# A Greasy Patch Ringed by Charge: Binding the YlxR Domain-Containing Protein

How does a small helical binder hold a surface that is part grease and part charge? The target here is the YlxR domain-containing protein. At this site its L94 and A90 offer hydrophobic contact, while acidic D86 and E93 sit among basic K57, K89 and R91, with Y82 and H87 nearby. A side chain that suits one neighbour may offend the next.

Every structure and binding outcome below is computed; none is measured.

Target sequence: MKKRKIPMRKDLLTDTMQPKKELVRIVIDKEKNVSVDPTGKKAGRGAYVSLDPTKIKVAKEKHILDRSLGAKVPDGFYDELYSYVDHQKARKELFGDK

Starting binder, a 69-residue minibinder: MSEKEKKKYKKDYKQIYKAMKNMIKDRMKMGLSFKEAKESALKQLYDLIDGDPILISITQKVLKRPEFQ

A model of the two together, with the target as the first chain:
Amino acid sequence: MKKRKIPMRKDLLTDTMQPKKELVRIVIDKEKNVSVDPTGKKAGRGAYVSLDPTKIKVAKEKHILDRSLGAKVPDGFYDELYSYVDHQKARKELFGDK
Amino acid sequence: MSEKEKKKYKKDYKQIYKAMKNMIKDRMKMGLSFKEAKESALKQLYDLIDGDPILISITQKVLKRPEFQ
């Protein structure tokens, strides 16, 4: 009768708890460089964002990640993240979680 | 075509339709015209399909729908 809990993480773009499998991991290192972590295995402090390209666009305009990560996040990172999230969302819709 | 193949074809059609609609919507929210959004979305879809002739054929049929004209 015990239900297993689904791993939950805060989505930095909405400030809500979401299933980890529905989020994209990004990593910030000690030098404050931010990168996308497709495998979930990159070393550094992990953070999570929505698999939603429109929300990434809004995050770029409002610089949402600066406060959440405590670092200036370059516009180029938001563009990279948008491209990754847009591609992954479309891939998921076409082929499911695989 | 077998019943299994018909079911997969219908699933693929729905998935391609949904992916195209969502990609176009997201691109237009970024400021692209409908024509630009459709061209950009198609380029990404064909990249994901990676030459699959059945999915290409399905995509061509999806694009004949009025909402993509």
């Amino acid at each position: 009768m015990k239900k297993r809990k689904i791993p939950m993480r805060k989505d930095l773009l909405t400030d809500t708890m979401q299933p980890k499998k529905e989020l994209v991991r990004i990593v910030i290192d000690k030098e404050k460089n931010v990168s996308v972590d497709p495998t979930g295995k990159k070393a550094g402090r992990g953070a999570y964002v929505s698999l939603d390209p429109t929300k990434i666009k809004v995050a770029k305009e409002k610089h949402i990640l600066d406060r959440s990560l405590g670092a200036k996040v370059p516009d180029g990172f938001y563009d990279e993240l948008y491209s990754y999230v847009d591609h992954q969302k479309a891939r998921k819709e076409l082929f499911g979680d695989k | 075509m077998s019943e299994k193949e018909k079911k997969k074809y219908k699933k693929d059609y729905k998935q391609i339709y949904k992916a195209m609609k969502n990609m176009i919507k997201d691109r237009m929210k970024m400021g692209l015209s409908f024509k630009e959004a459709k061209e950009s979305a198609l380029k990404q879809l064909y990249d994901l399909i990676d030459g699959d002739p059945i999915l290409i054929s399905i995509t061509q049929k999806v694009l004949k729908r009025p909402e993509f004209q």

The binder meets the target with two helices. Helix 1 runs its contacts from Q15 to M30, and helix 2 adds Q44, L45 and L48. Each mutant is compared with the incumbent, the best design so far.

## Binder L48 and the charged flank of helix 1

Any binding penalty from R27A + L48K? In the incumbent, binder R27 forms a salt bridge with target D86, and binder L48 nestles against target H87, A90, R91 and L94.

Prediction: Yes, a large penalty, and the incumbent stays. The model no longer places the binder with confidence, so new contacts cannot be read. Losing one charge pair while putting a positive charge near target R91 is a likely cause, but the two substitutions are not separated.

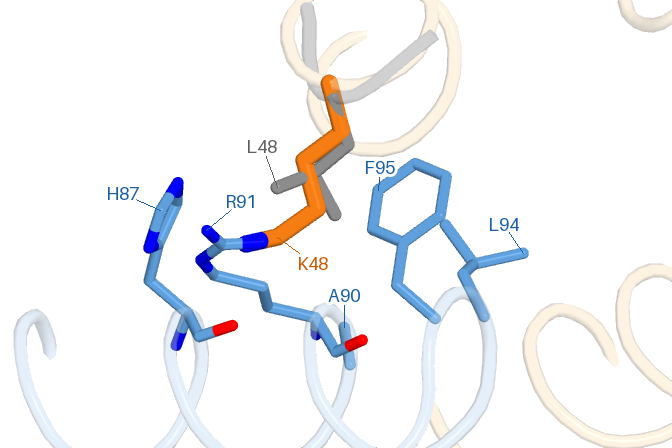
Close-up of L48K laid onto the earlier design's pose, with the old side chain gray, the new one orange and target residues H87, A90, R91, L94 and F95 blue. Throughout, dashed lines are the polar contacts of just the one model drawn; the text follows the consensus of the predictions, so the two can differ.

Tell me whether N22R + L48S leaves the binder binding better or worse than the incumbent. Binder N22 hydrogen-bonds to target E93, and L48 has the greasy contacts just described.

Prediction: Neither; binding looks about equal, and the incumbent is kept. R22 gains salt bridges with target D86 and E93, while S48 keeps only a hydrogen bond from its backbone to target R91. The new charge pairs may offset the lost hydrophobic contact.

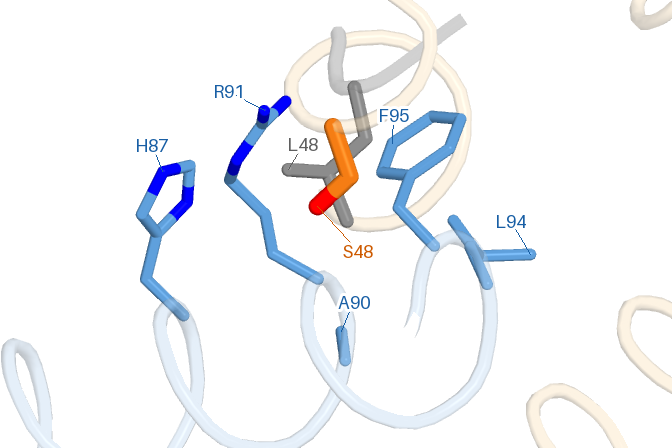
Close-up of L48S beside target residues H87, A90, R91, L94 and F95.

## The D26 and M30 stretch of helix 1

Does D26E weaken binding? Binder D26 forms a salt bridge with target K89, although target D86, of like charge, is also close.

Prediction: Yes, it does, and by a wide margin; the incumbent is unchanged. The predicted placement becomes unreliable, so the contacts of E26 are unknown. The charge is the same, so the extra length is the likely problem in this crowded spot.

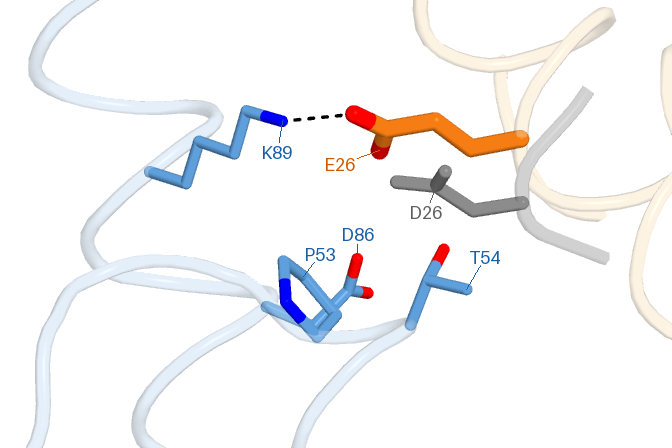
Close-up of D26E with target residues P53, T54, D86 and K89.

Any binding penalty from M30E? Binder M30 lies against target K57 and Y82.

Prediction: Yes, a plain penalty, so M30 remains. E30 still touches K57 and Y82, and even adds hydrogen bonds to target T54 and Y82. The likely reason is that a charged group pays to leave water, and these bonds do not repay the cost.

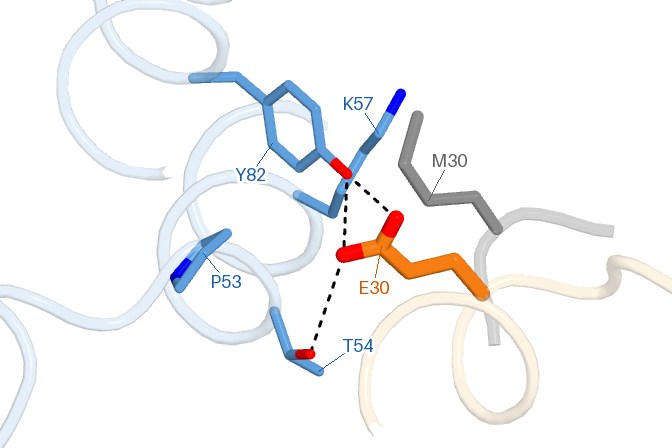
Close-up of M30E with target residues P53, T54, K57 and Y82.

Tell me whether M30I leaves the binder binding better or worse than the incumbent. The old residue is the same M30, resting on target K57 and Y82.

Prediction: Better, and this mutant becomes the incumbent. I30 keeps both neighbours and also reaches target T54. A compact hydrophobic side chain probably suits this spot, gaining contact without bringing in charge.

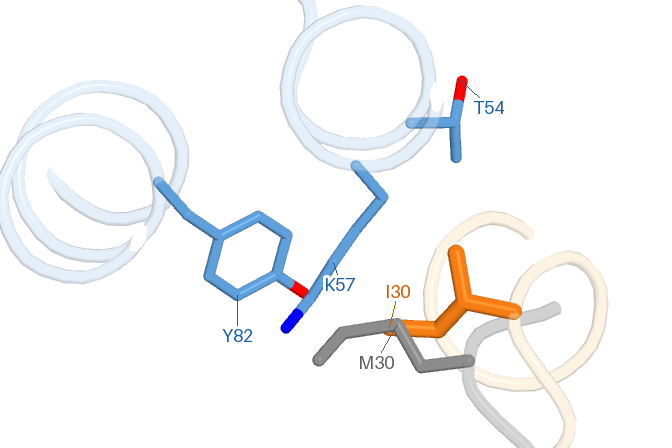
Close-up of M30I with target residues T54, K57 and Y82.

## Helix 2, and back along helix 1

Does Q44Y + L45F weaken binding? Binder Q44 hydrogen-bonds to target D86 and leans on target H87; its neighbour L45 contacts target L94.

Prediction: Yes, severely, and neither substitution is carried forward. The model loses its confident placement of the binder. Two bulky aromatic rings arriving together may be too much for the space, though which one does the harm is unresolved.

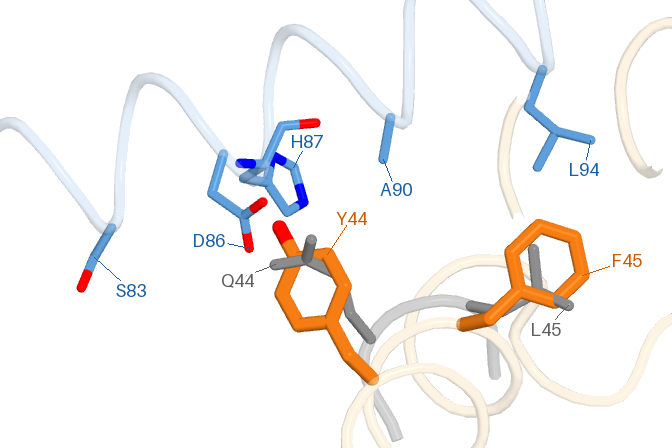
Close-up of Q44Y and L45F with target residues S83, D86, H87, A90 and L94.

Any binding penalty from I30T? Binder I30 now sits against target T54, K57 and Y82.

Prediction: Yes, a large one, so I30 stays. T30 keeps contact with K57 alone, and binder D26 also loses its touch on T54. Threonine is smaller and more polar than isoleucine, so lost hydrophobic contact is the likely reason.

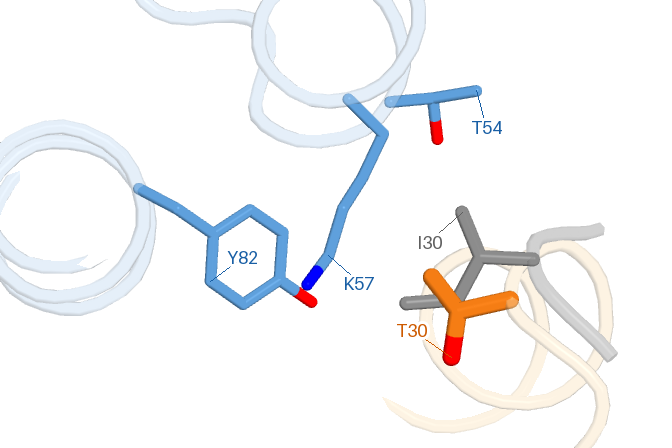
Close-up of I30T with target residues T54, K57 and Y82.

Tell me whether Q15K + A19N leaves the binder binding better or worse than the incumbent. Both old residues, Q15 and A19, rest on target L94.

Prediction: Neither; the two designs look about level, and the incumbent is retained. K15 still lies on L94. N19 leaves L94 for target A90, bonding to its backbone, and also hydrogen-bonds to target E93. These polar gains may balance the lost hydrophobic contact.

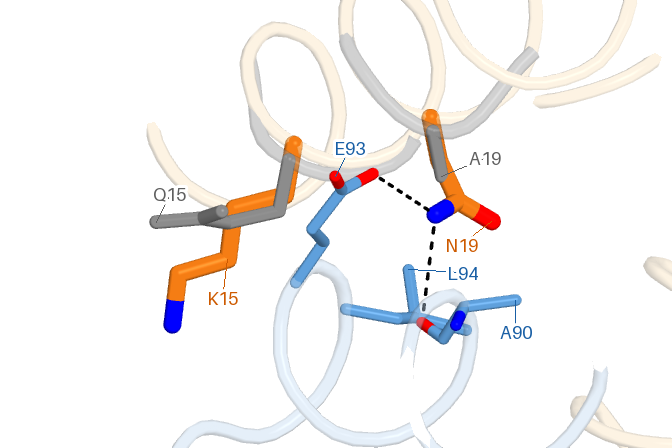
Close-up of A19N and Q15K with target residues A90, E93 and L94.

Does K29S + D47E weaken binding? Binder K29 lies along target T54, while D47 only grazes target H87.

Prediction: Yes, it does, clearly though not drastically; the incumbent holds. S29 forms a hydrogen bond to T54, E47 has no lasting target contact, and binder D26 no longer touches T54. The shorter serine may offer too little surface, but the pair leaves the blame undivided.

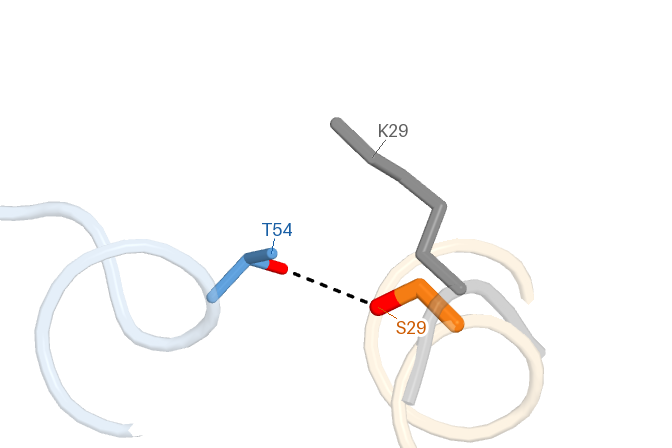
Close-up of K29S with target residue T54.

Any binding penalty from L48F? Here L48, in contact with target H87, A90, R91 and L94, changes alone.

Prediction: Yes, a heavy penalty, and L48 is kept. No trustworthy placement emerges, so F48 cannot be assigned contacts. Phenylalanine is also hydrophobic, which points to size: the larger, rigid ring probably does not fit where leucine does.

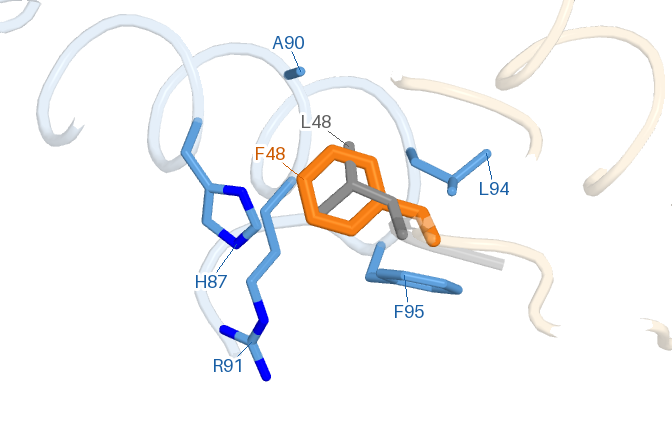
Close-up of L48F with target residues H87, A90, R91, L94 and F95.

## The target's E93 edge and the binder's outer residues

Tell me whether Q15R + N22D leaves the binder binding better or worse than the incumbent. Binder Q15 rests on target L94, and N22 now makes only slight contact with target E93.

Prediction: Better, and both substitutions enter the new incumbent. R15 stays on L94. D22 lies against E93 despite the like charge, which would not be expected to help by itself. Binder K18 gains a salt bridge with E93, a possible source of the benefit, but the contacts do not settle which substitution matters.

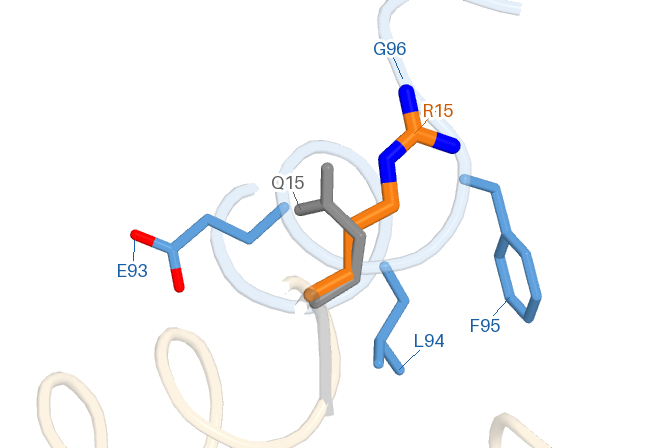
Close-up of Q15R with target residues E93, L94, F95 and G96.

Does D12N weaken binding? Binder D12 has no lasting contact with the target.

Prediction: No, binding looks unaffected, and D12 is kept. N12 has no lasting contact either. Removing a charge this far from the interface probably changes little that the target can feel.

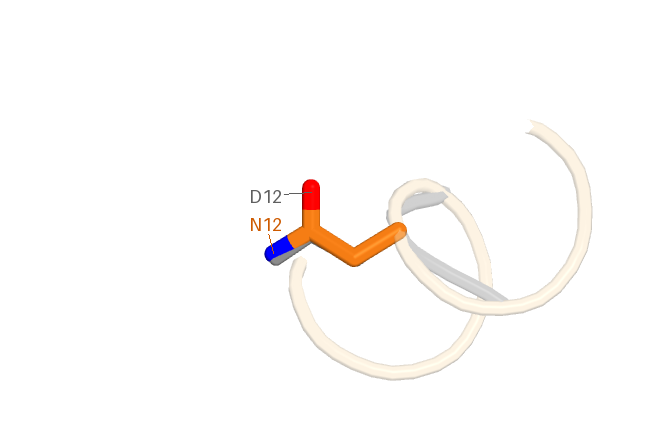
Close-up of D12N, with no target residue close enough to be drawn.

Any binding penalty from K8E + Q44V? Binder K8 is clear of the target, while Q44 hydrogen-bonds to target D86 and touches target H87.

Prediction: None, and no bonus either; the incumbent stands. E8 remains clear of the target. V44 keeps H87 but gives up the bond to D86, so that bond may be worth little overall, or valine's hydrophobic contact may make up for it.

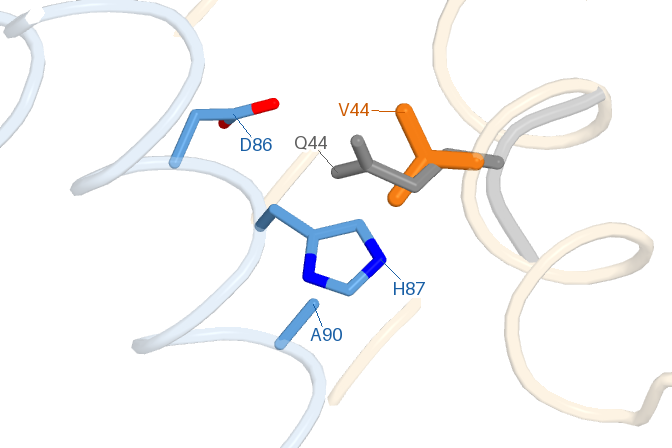
Close-up of Q44V, from the mutant K8E + Q44V, with target residues D86, H87 and A90.

Tell me whether K6R + Q44V leaves the binder binding better or worse than the incumbent. Binder K6 makes no lasting target contact, and Q44 has the same two partners, D86 and H87.

Prediction: Neither; the two come out about even, and the incumbent continues. R6 stays out of reach, and V44 again touches only H87. Binder R15 gains a hydrogen bond to the backbone of target L94. As before, valine's contact may offset the lost polar bond.

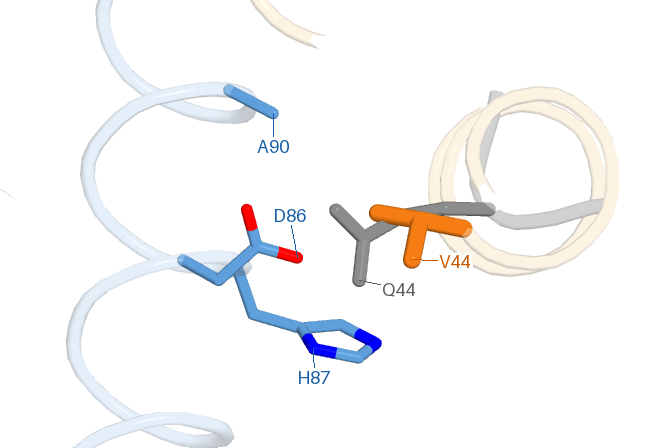
Close-up of Q44V, from the mutant K6R + Q44V, with target residues D86, H87 and A90.

## The target's T54 and K89 end

Does D26Y weaken binding? Binder D26 pairs with target K89, touches T54 and sits near like-charged D86.

Prediction: Yes, greatly, and D26 stays. Y26 rests on target P53 instead, and binder K29 loses its contact with T54. Tyrosine is neutral and cannot replace the salt bridge to K89, which is the likely reason.

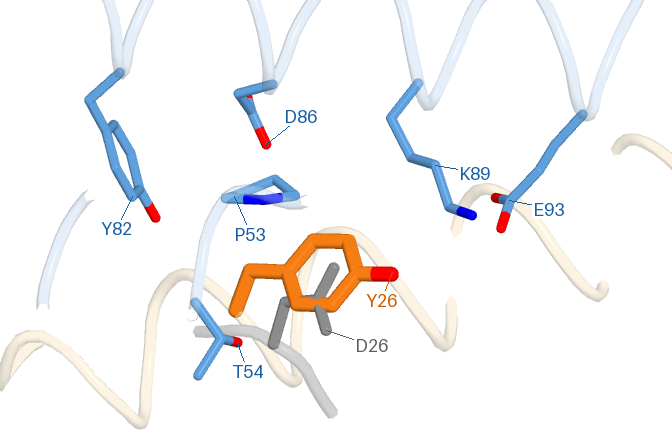
Close-up of D26Y with target residues P53, T54, Y82, D86, K89 and E93.

Any binding penalty from I30E + F34R? Binder I30 covers target T54, K57 and Y82; F34 has no lasting target contact.

Prediction: Yes, a large penalty, and the incumbent is untouched. E30 keeps K57 and Y82, with a hydrogen bond to Y82, but loses T54, as does binder D26. A charge in place of grease is a likely factor, though F34R may also contribute.

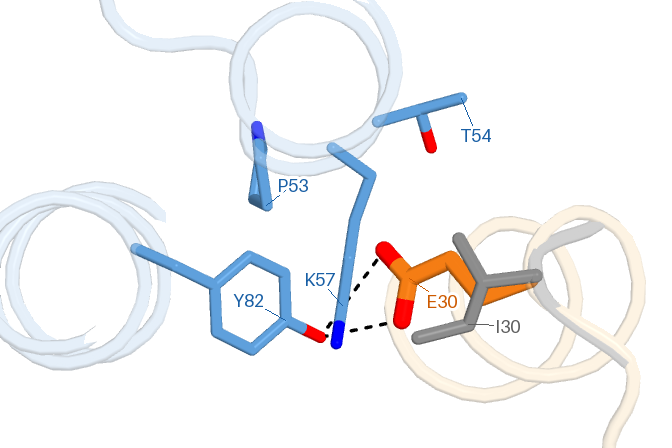
Close-up of I30E with target residues P53, T54, K57 and Y82.

## The whole interface

The overall best is the last incumbent, which carries M30I, Q15R and N22D. It is predicted to bind far better than the starting design, with a confidently modelled interface.

Best design: MSEKEKKKYKKDYKRIYKAMKDMIKDRMKIGLSFKEAKESALKQLYDLIDGDPILISITQKVLKRPEFQ

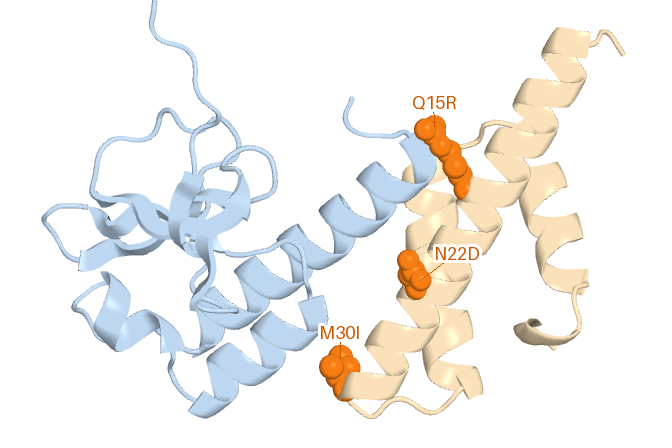
The whole final complex, with the target pale blue, the binder pale orange and the side chains that differ from the start shown as orange spheres.

## What this target wants from a binder

The predictions favor a hydrophobic core framed by well-placed charge. Position 30 gives the clearest lesson: a compact greasy side chain is favored against target T54, K57 and Y82. Isoleucine outranks methionine, while threonine and glutamate fall behind, even when glutamate forms hydrogen bonds.

Position 26 favors aspartate, which pairs with target K89. Charge without the right length, or bulk without charge, is predicted to cost dearly.

Position 48 favors leucine beside target H87, A90, R91 and L94. Phenylalanine alone is strongly disfavored, and lysine fares badly alongside R27A. Serine is tolerated in company with N22R, so leucine is not strictly essential.

Position 44 appears to accept glutamine or valine beside H87, but avoid pairing tyrosine there with phenylalanine at 45. Near target E93 and L94, R15 with D22 is favored as a pair, their separate shares unknown. Swaps at 6, 8 and 12, away from the target, are expected to matter little.